User: The target is a pentapeptide repeat-containing protein from Enterobacterales.

Target sequence: NGAQLSQCNFKGASLKAAQLNQVNASQALFMEADLTGAHCKGSLFDQAIFVGAVLERTDFTGSRFFQSILHQVKASRALFIRCDLTYSDFTAADISMADLRGATISRTRMHRARQENAQFSGRQGILEFDEELLAAEAWSAQRQSRS

Starting minibinder: SSEKLAKALEELLEAIDEDSEDYDEEILELLEEIAELDPDSSNFFRALREWFEEAIGGGSSPASKAERREYLEALRTFVRNLYRQQEAQKEEEQ

Predicted complex (target, then binder):
């Protein structure tokens, strides 16, 4: 608790049931890490990268994920209650049965995410389409006009 | 400087969007350049460089190409967010 873990590299680490409440893990790398059942309440994960991580039943209640990348995470039954998910990206994630009630959802990407039985207080800020792809298409058209 | 960082981020996005292994070395070089330009995040960008080296080091097998593609998709999203942050900070000039 209270640990400063910013920019730490936990790639592939086993953190099952770890006690990570109220830590600063901004810009930490959790690619393919296993956080099954970890306690991550009130923690900072701004700009953290979780690509392919296992987050099943992980308790993130009250945590921040500003601009975090959660591509392809396995987060079934995870608790994202009252999290700040602004600009987070759950592309291709499995958040089935996850609890996201009370979360701040603003420009939160969920393209191709499995969301069966996930609980939300509202879905207003979810981006179901990849608007980055739409912007990339406009960007490419500009480049083609230069040739 | 923040102008040099924004340029390096833009060059990195362009290299990713070429979608060609011919640009892999440039991507590695740009990640190191960004680490040098942003010393507060240097460990983070050097770790991303190491991850990319690992992702491309498996040769041309389908699994290695899939890992490379997954890395670049995540990196593109991350770098675009940073680039847009740099653009938003220009509002302070108003």
């Amino acid at each position: 608790n209270g640990a400063q873990l910013s920019q730490c590299n936990f790639k592939g680490a086993s953190l099952k049931a770890a006690q990570l409440n109220q830590v600063n893990a901004s810009q930490a790398l959790f690619m393919e890490a296993d956080l099954t059942g970890a306690h991550c309440k009130g923690s900072l994960f701004d700009q953290a990268i979780f690509v392919g991580a296992v987050l099943e039943r992980t308790d993130f209640t009250g945590s921040r994920f500003f601009q975090s990348i959660l591509h392809q995470v396995k987060a079934s039954r995870a608790l994202f209650i009252r999290c700040d998910l602004t600009y987070s990206d759950f592309t291709a994630a499995d958040i089935s049965m996850a609890d996201l009630r009370g979360a701040t959802i603003s420009r939160t990407r969920m393209h191709r995410a499995r969301q069966e039985n996930a609980q939300f207080s509202g879905r207003q800020g979810i981006l179901e389409f990849d608007e980055e792809l739409l912007a990339a298409e406009a960007w490419s058209a500009q480049r083609q006009s230069r040739s | 400087s923040s102008e040099k960082l924004a340029k390096a981020l833009e060059e990195l996005l362009e290299a990713i969007d070429e979608d060609s292994e011919d640009y892999d070395e440039e991507i590695l070089e740009l990640l190191e350049e960004i680490a040098e330009l942003d010393p507060d995040s240097s460990n983070f960008f050097r770790a991303l460089r190491e991850w990319f080296e690992e992702a491309i080091g498996g040769g041309s097998s389908p699994a290695s190409k899939a890992e490379r593609r997954e890395y670049l998709e995540a990196l593109r999203t991350f770098v675009r967010n940073l680039y847009r942050q740099q653009e938003a900070q220009k509002e302070e000039e108003q």

Expert: All structures and effects on binding here are a model's predictions, plausible but not measured.

User: What do the binder replacements E73L and Q85N do?

Expert: Together they are predicted to be beneficial, and this design becomes the parent sequence. Both sit in helix 4. Glu73 gives up a salt bridge with target Arg112, and Leu73 only grazes target His71 and Leu133. The shorter Asn85 hydrogen-bonds to target Gln67, which Gln85 merely brushes. That bond may help, but neither replacement is tested alone.

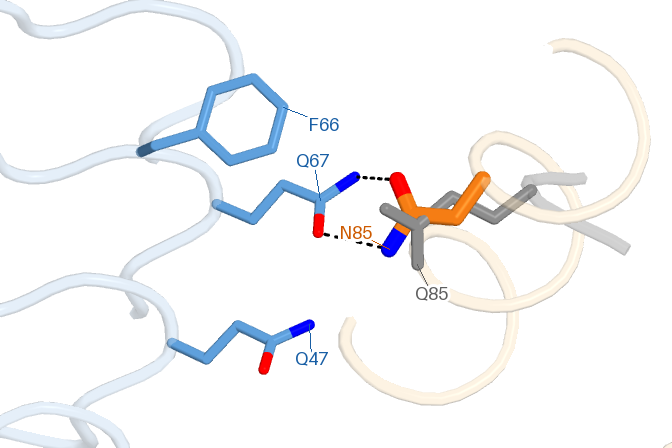
Q85N near target Gln47, Phe66 and Gln67, with the old binder laid onto the new pose, the old side chain gray, the new one orange and target residues blue. In every panel, a dashed line is a polar contact in that particular model; some don't hold up in repeat predictions, and the text doesn't count them.

User: What about E54D, L73K and A74K?

Expert: The calculation strongly disfavors them. In the parent sequence, Glu54 in helix 3 forms a salt bridge with target Lys11, while Ala74 lightly touches target Val51, Ile69 and His71. Shortening the acid and putting lysines beside largely nonpolar residues could both hurt, but the design has no reliable pose to check this against.

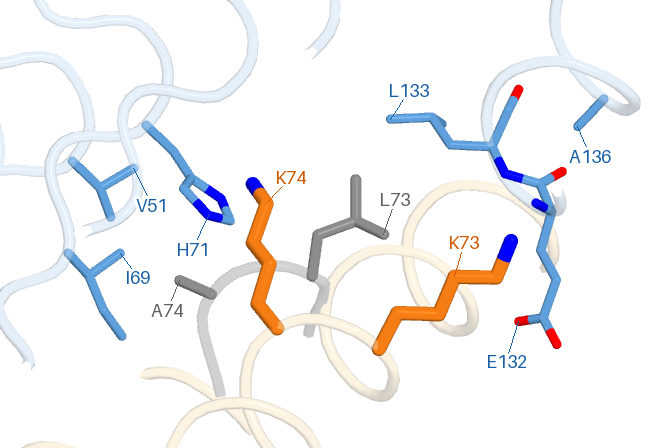
A74K and L73K with target Val51, Ile69, His71, Glu132, Leu133 and Ala136.

User: How do L48A and R69Q fare?

Expert: They are predicted to diminish binding sharply, and the binder cannot be placed with confidence. Leu48 only skims target Leu29 and Ile49, and Arg69 has no stable target partner, so the contacts explain little. Leu48 might support the binder's own fold.

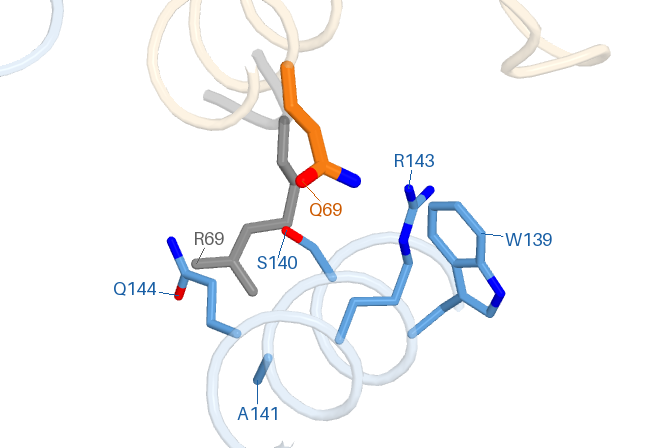
R69Q with target Trp139, Ser140, Ala141, Arg143 and Gln144.

User: And S41R, E70D and L82Y?

Expert: This design is predicted to be deleterious. Loop residue Ser41 hydrogen-bonds to target Gln27, whereas Arg41 just rests against it. Asp70 adds a hydrogen bond to target Gln72, but position 82 loses its light touch on target Gln47, and binder Asn43 lets go of target Gln7. The losses seem to outweigh the gain.

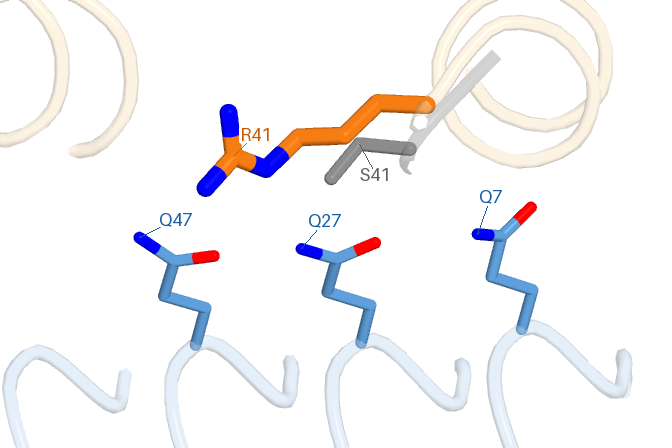
S41R with target Gln7, Gln27 and Gln47.

User: What happens with A47Q and T77R?

Expert: The pair is predicted to boost binding and joins the parent sequence. In helix 3, Ala47 hardly reaches target Leu29, while binder Gln47 lies against it and hydrogen-bonds to target Asn9 and the backbone of target Gln7.

In helix 4, Arg77 retains threonine's packing against target Ile69 and Asp89 and adds salt bridges to target Asp89, Asp130 and Glu132. A long, positive side chain plausibly suits this acidic patch despite target Arg109 nearby. Either replacement could account for the gain.

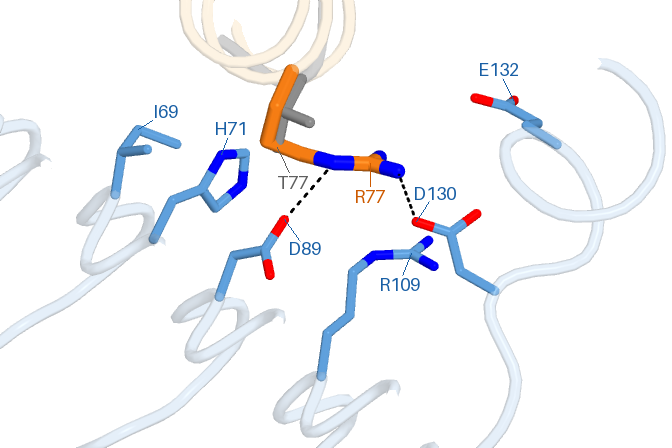
T77R with target Ile69, His71, Asp89, Arg109, Asp130 and Glu132.

User: What is the effect of K7A with F78Q?

Expert: It is predicted to be neutral, so the parent sequence stays. Position 7, in helix 1, makes no lasting target contact either way. Phe78 leans on target Gln47, while Gln78 keeps that contact, reaches target Ile69 and hydrogen-bonds to the backbones of target Gln47 and Gln67. The new bonds may only repay the cost of taking an amide out of water.

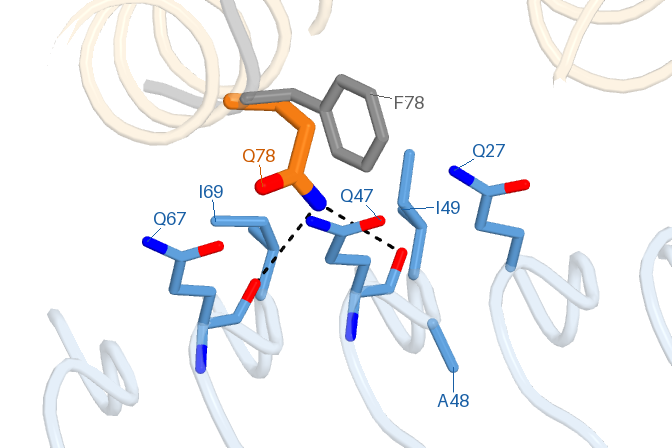
F78Q with target Gln27, Gln47, Ala48, Ile49, Gln67 and Ile69.

User: How about W51Y, R69W and R84L?

Expert: These are predicted to be highly deleterious. Tyr51 meets target Lys11 and Met31 as tryptophan does, and Trp69 only brushes target Glu137 and Ser140. Leu84 loses arginine's packing against target Tyr87, though it also removes a positive charge near target Arg109. Binder Asn43 loses its hydrogen bond to target Gln7. The lost contacts or the smaller ring at 51 could be responsible.

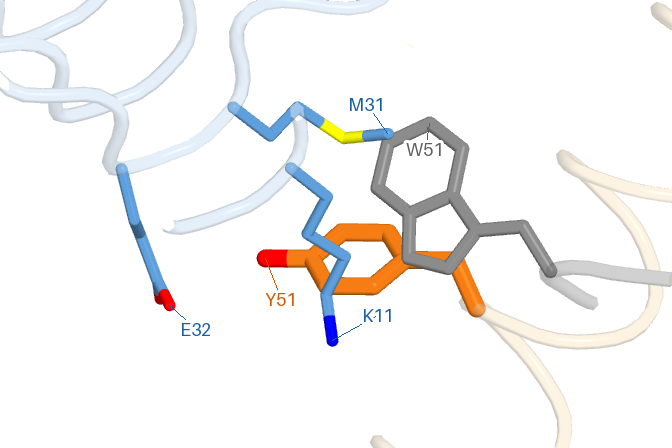
W51Y with target Lys11, Met31 and Glu32.

User: What do L9Q and D40A give?

Expert: They are disfavored by the calculation. Loop position 40 keeps its backbone hydrogen bond to target Gln7, and position 9 stays off the interface. Contacts shift elsewhere, with binder Arg77 and Arg80 losing target Glu132, but the cause is unclear. A polar residue at 9 might unsettle the packing of helix 1.

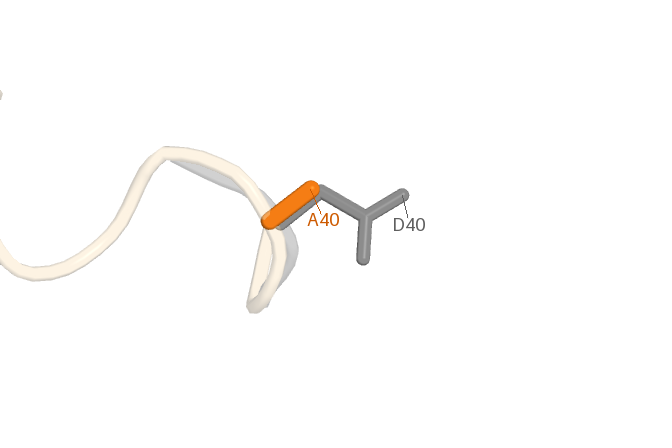
D40A, with no target residue close enough to draw.

User: And Q47F, R84L and N85S?

Expert: Predicted binding diminishes greatly, and no dependable pose emerges. Phenylalanine cannot make binder Gln47's hydrogen bonds to target Gln7 and Asn9. The design also replaces the side chains meeting target Tyr87 and Gln67, so several losses may add up.

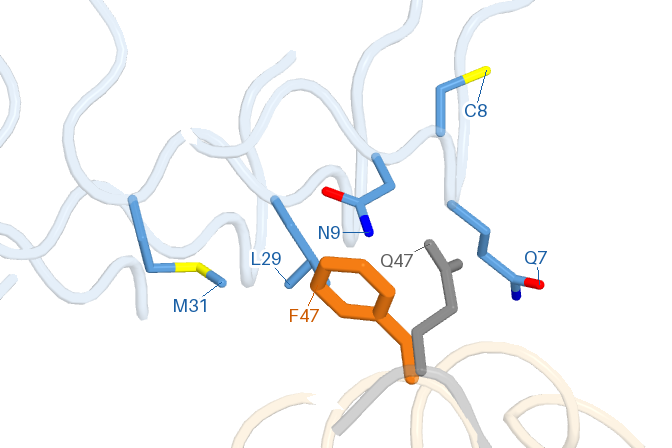
Q47F laid onto the earlier design's pose, with target Gln7, Cys8, Asn9, Leu29 and Met31.

User: What comes of F44S and N85F?

Expert: They are heavily disfavored by the calculation, leaving the binder's placement uncertain. Phe44 in helix 3 spans target Gln7, Gln27, Leu29 and Ile49, a surface serine is probably too small to cover. Phe85 also lacks the amide that bonds to target Gln67.

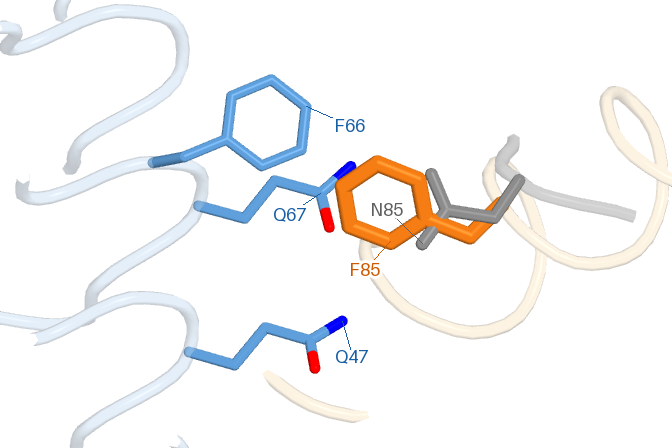
N85F laid onto the earlier design's pose, with target Gln47, Phe66 and Gln67.

User: How does F78H with E92A do?

Expert: It is predicted to be very deleterious, with no trustworthy pose. Glu92, near the end of helix 4, has no steady target partner, which casts suspicion on replacing Phe78 beside target Gln47. Yet glutamine appears tolerated at 78, so polarity alone would not explain it.

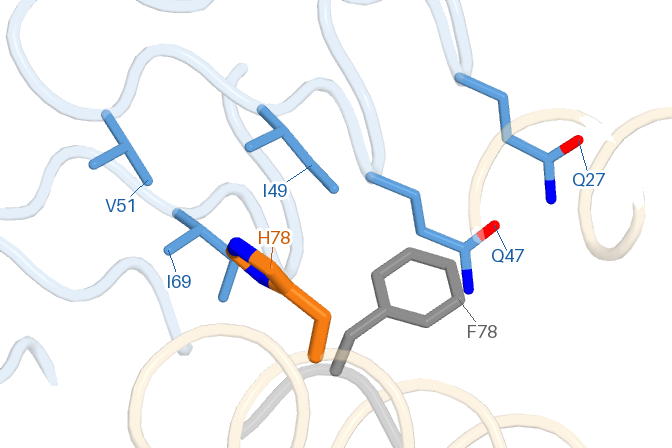
F78H laid onto the earlier design's pose, with target Gln27, Gln47, Ile49, Val51 and Ile69.

User: What about Q47Y and L73W?

Expert: The calculation disfavors them by a wide margin and settles on no clear pose. Tyrosine replaces the amide that bonds to target Gln7 and Asn9, and tryptophan adds bulk near target His71 and Leu133. Both designs with an aromatic residue at 47 fare badly, though neither isolates it.

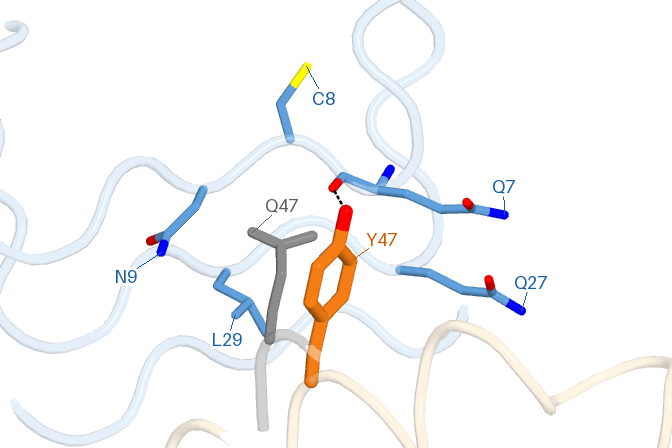
Q47Y with target Gln7, Cys8, Asn9, Gln27 and Leu29.

User: And K7A, N43K and E92A?

Expert: This design is favored by the calculation and becomes the parent sequence. In helix 3, Lys43 lies against target Gln7, where Asn43 bonds to the backbone. Neither alanine engages the target. Binder Trp51 trades target Lys11 for Val51, and binder Phe78 gains target Ile69, while Arg77 and Arg80 lose target Glu132. These mixed changes offer no clear cause, but they suggest E92A is tolerable.

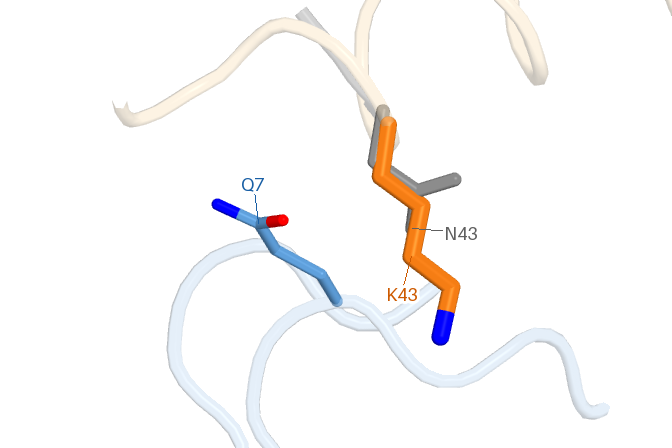
N43K with target Gln7.

User: What do A8V, Y71V and Y83I do?

Expert: They are predicted to be beneficial and are carried forward. Position 8 in helix 1 and positions 71 and 83 in helix 4 make no stable target contact before or after. Binder Arg76 loses a salt bridge to target Glu132, and Phe78 loses target Ile69, so the contacts do not explain the gain. The binder's internal packing may improve.

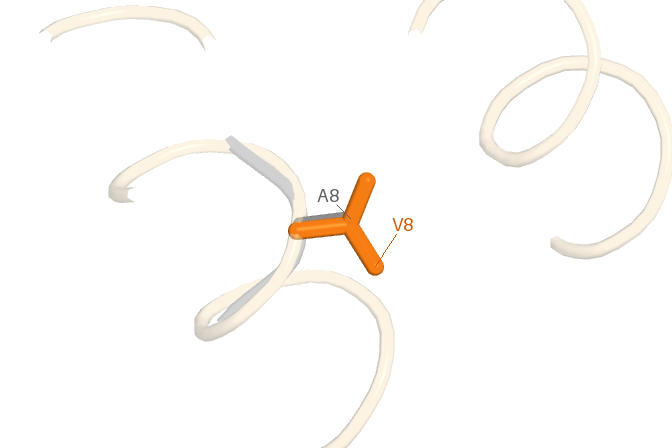
A8V, with the old binder laid onto the new pose and no target residue close enough to draw.

User: How do L73F and R77M fare?

Expert: They are predicted to diminish binding severely. Phe73 packs more fully than leucine, against target His71, Thr91 and Leu133. Met77, however, meets only target His71, giving up arginine's salt bridges to target Asp89 and Glu132, the latter of which comes and goes between predictions. Binder Asn85 also loses its bond to target Gln67. Extra nonpolar contact apparently cannot replace these polar pairings.

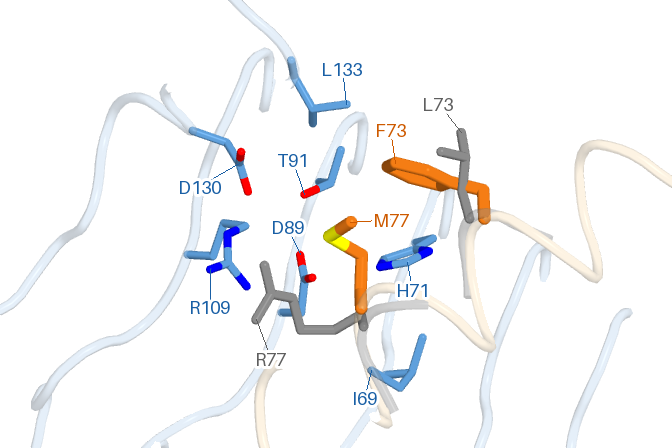
R77M and L73F with target Ile69, His71, Asp89, Thr91, Arg109, Asp130 and Leu133.

User: Which design is best overall, and what does this target want?

Expert: The best carries K7A, A8V, N43K, A47Q, Y71V, E73L, T77R, Y83I, Q85N and E92A. The calculation strongly favors it over the start and models its interface confidently.

Final sequence: SSEKLAAVLEELLEAIDEDSEDYDEEILELLEEIAELDPDSSKFFRQLREWFEEAIGGGSSPASKAERREVLLALRRFVRNLIRNQEAQKEAEQ

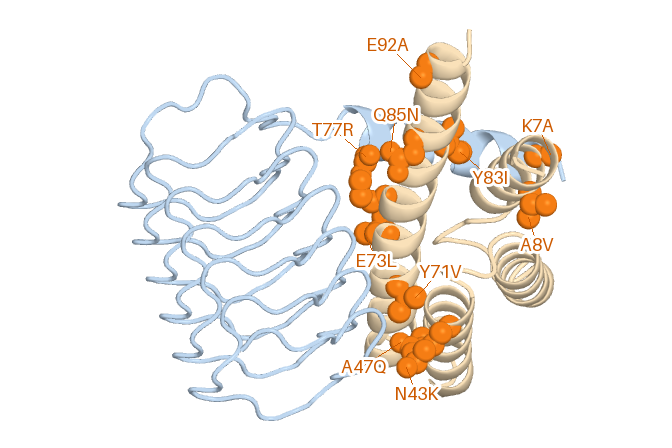
The final complex, with the target pale blue, the binder pale orange and side chains that differ from the start as orange spheres.

The predictions favor an interface carried by binder helices 3 and 4, although no replacement is tested singly. Helix 3 suits large aromatics, Phe44 and Trp51, over target Leu29, Met31, Ile49 and Val51. Alongside them, an amide at 47 bonds to target Gln7, and Glu54 pairs with target Lys11. In the binder's loops, Ser41 bonds to target Gln27, and Asp17 pairs with target Arg143.

On helix 4, the predictions favor arginines at 77 and 80 facing the acidic patch of target Asp89 and Glu132, Arg84 against target Tyr87, and asparagines at 81 and 85 beside target Gln67. They disfavor designs that shrink the aromatics at 44 or 51, put a ring at 47, place lysines at 73 and 74, or swap Arg77 or Arg84 for a nonpolar side chain.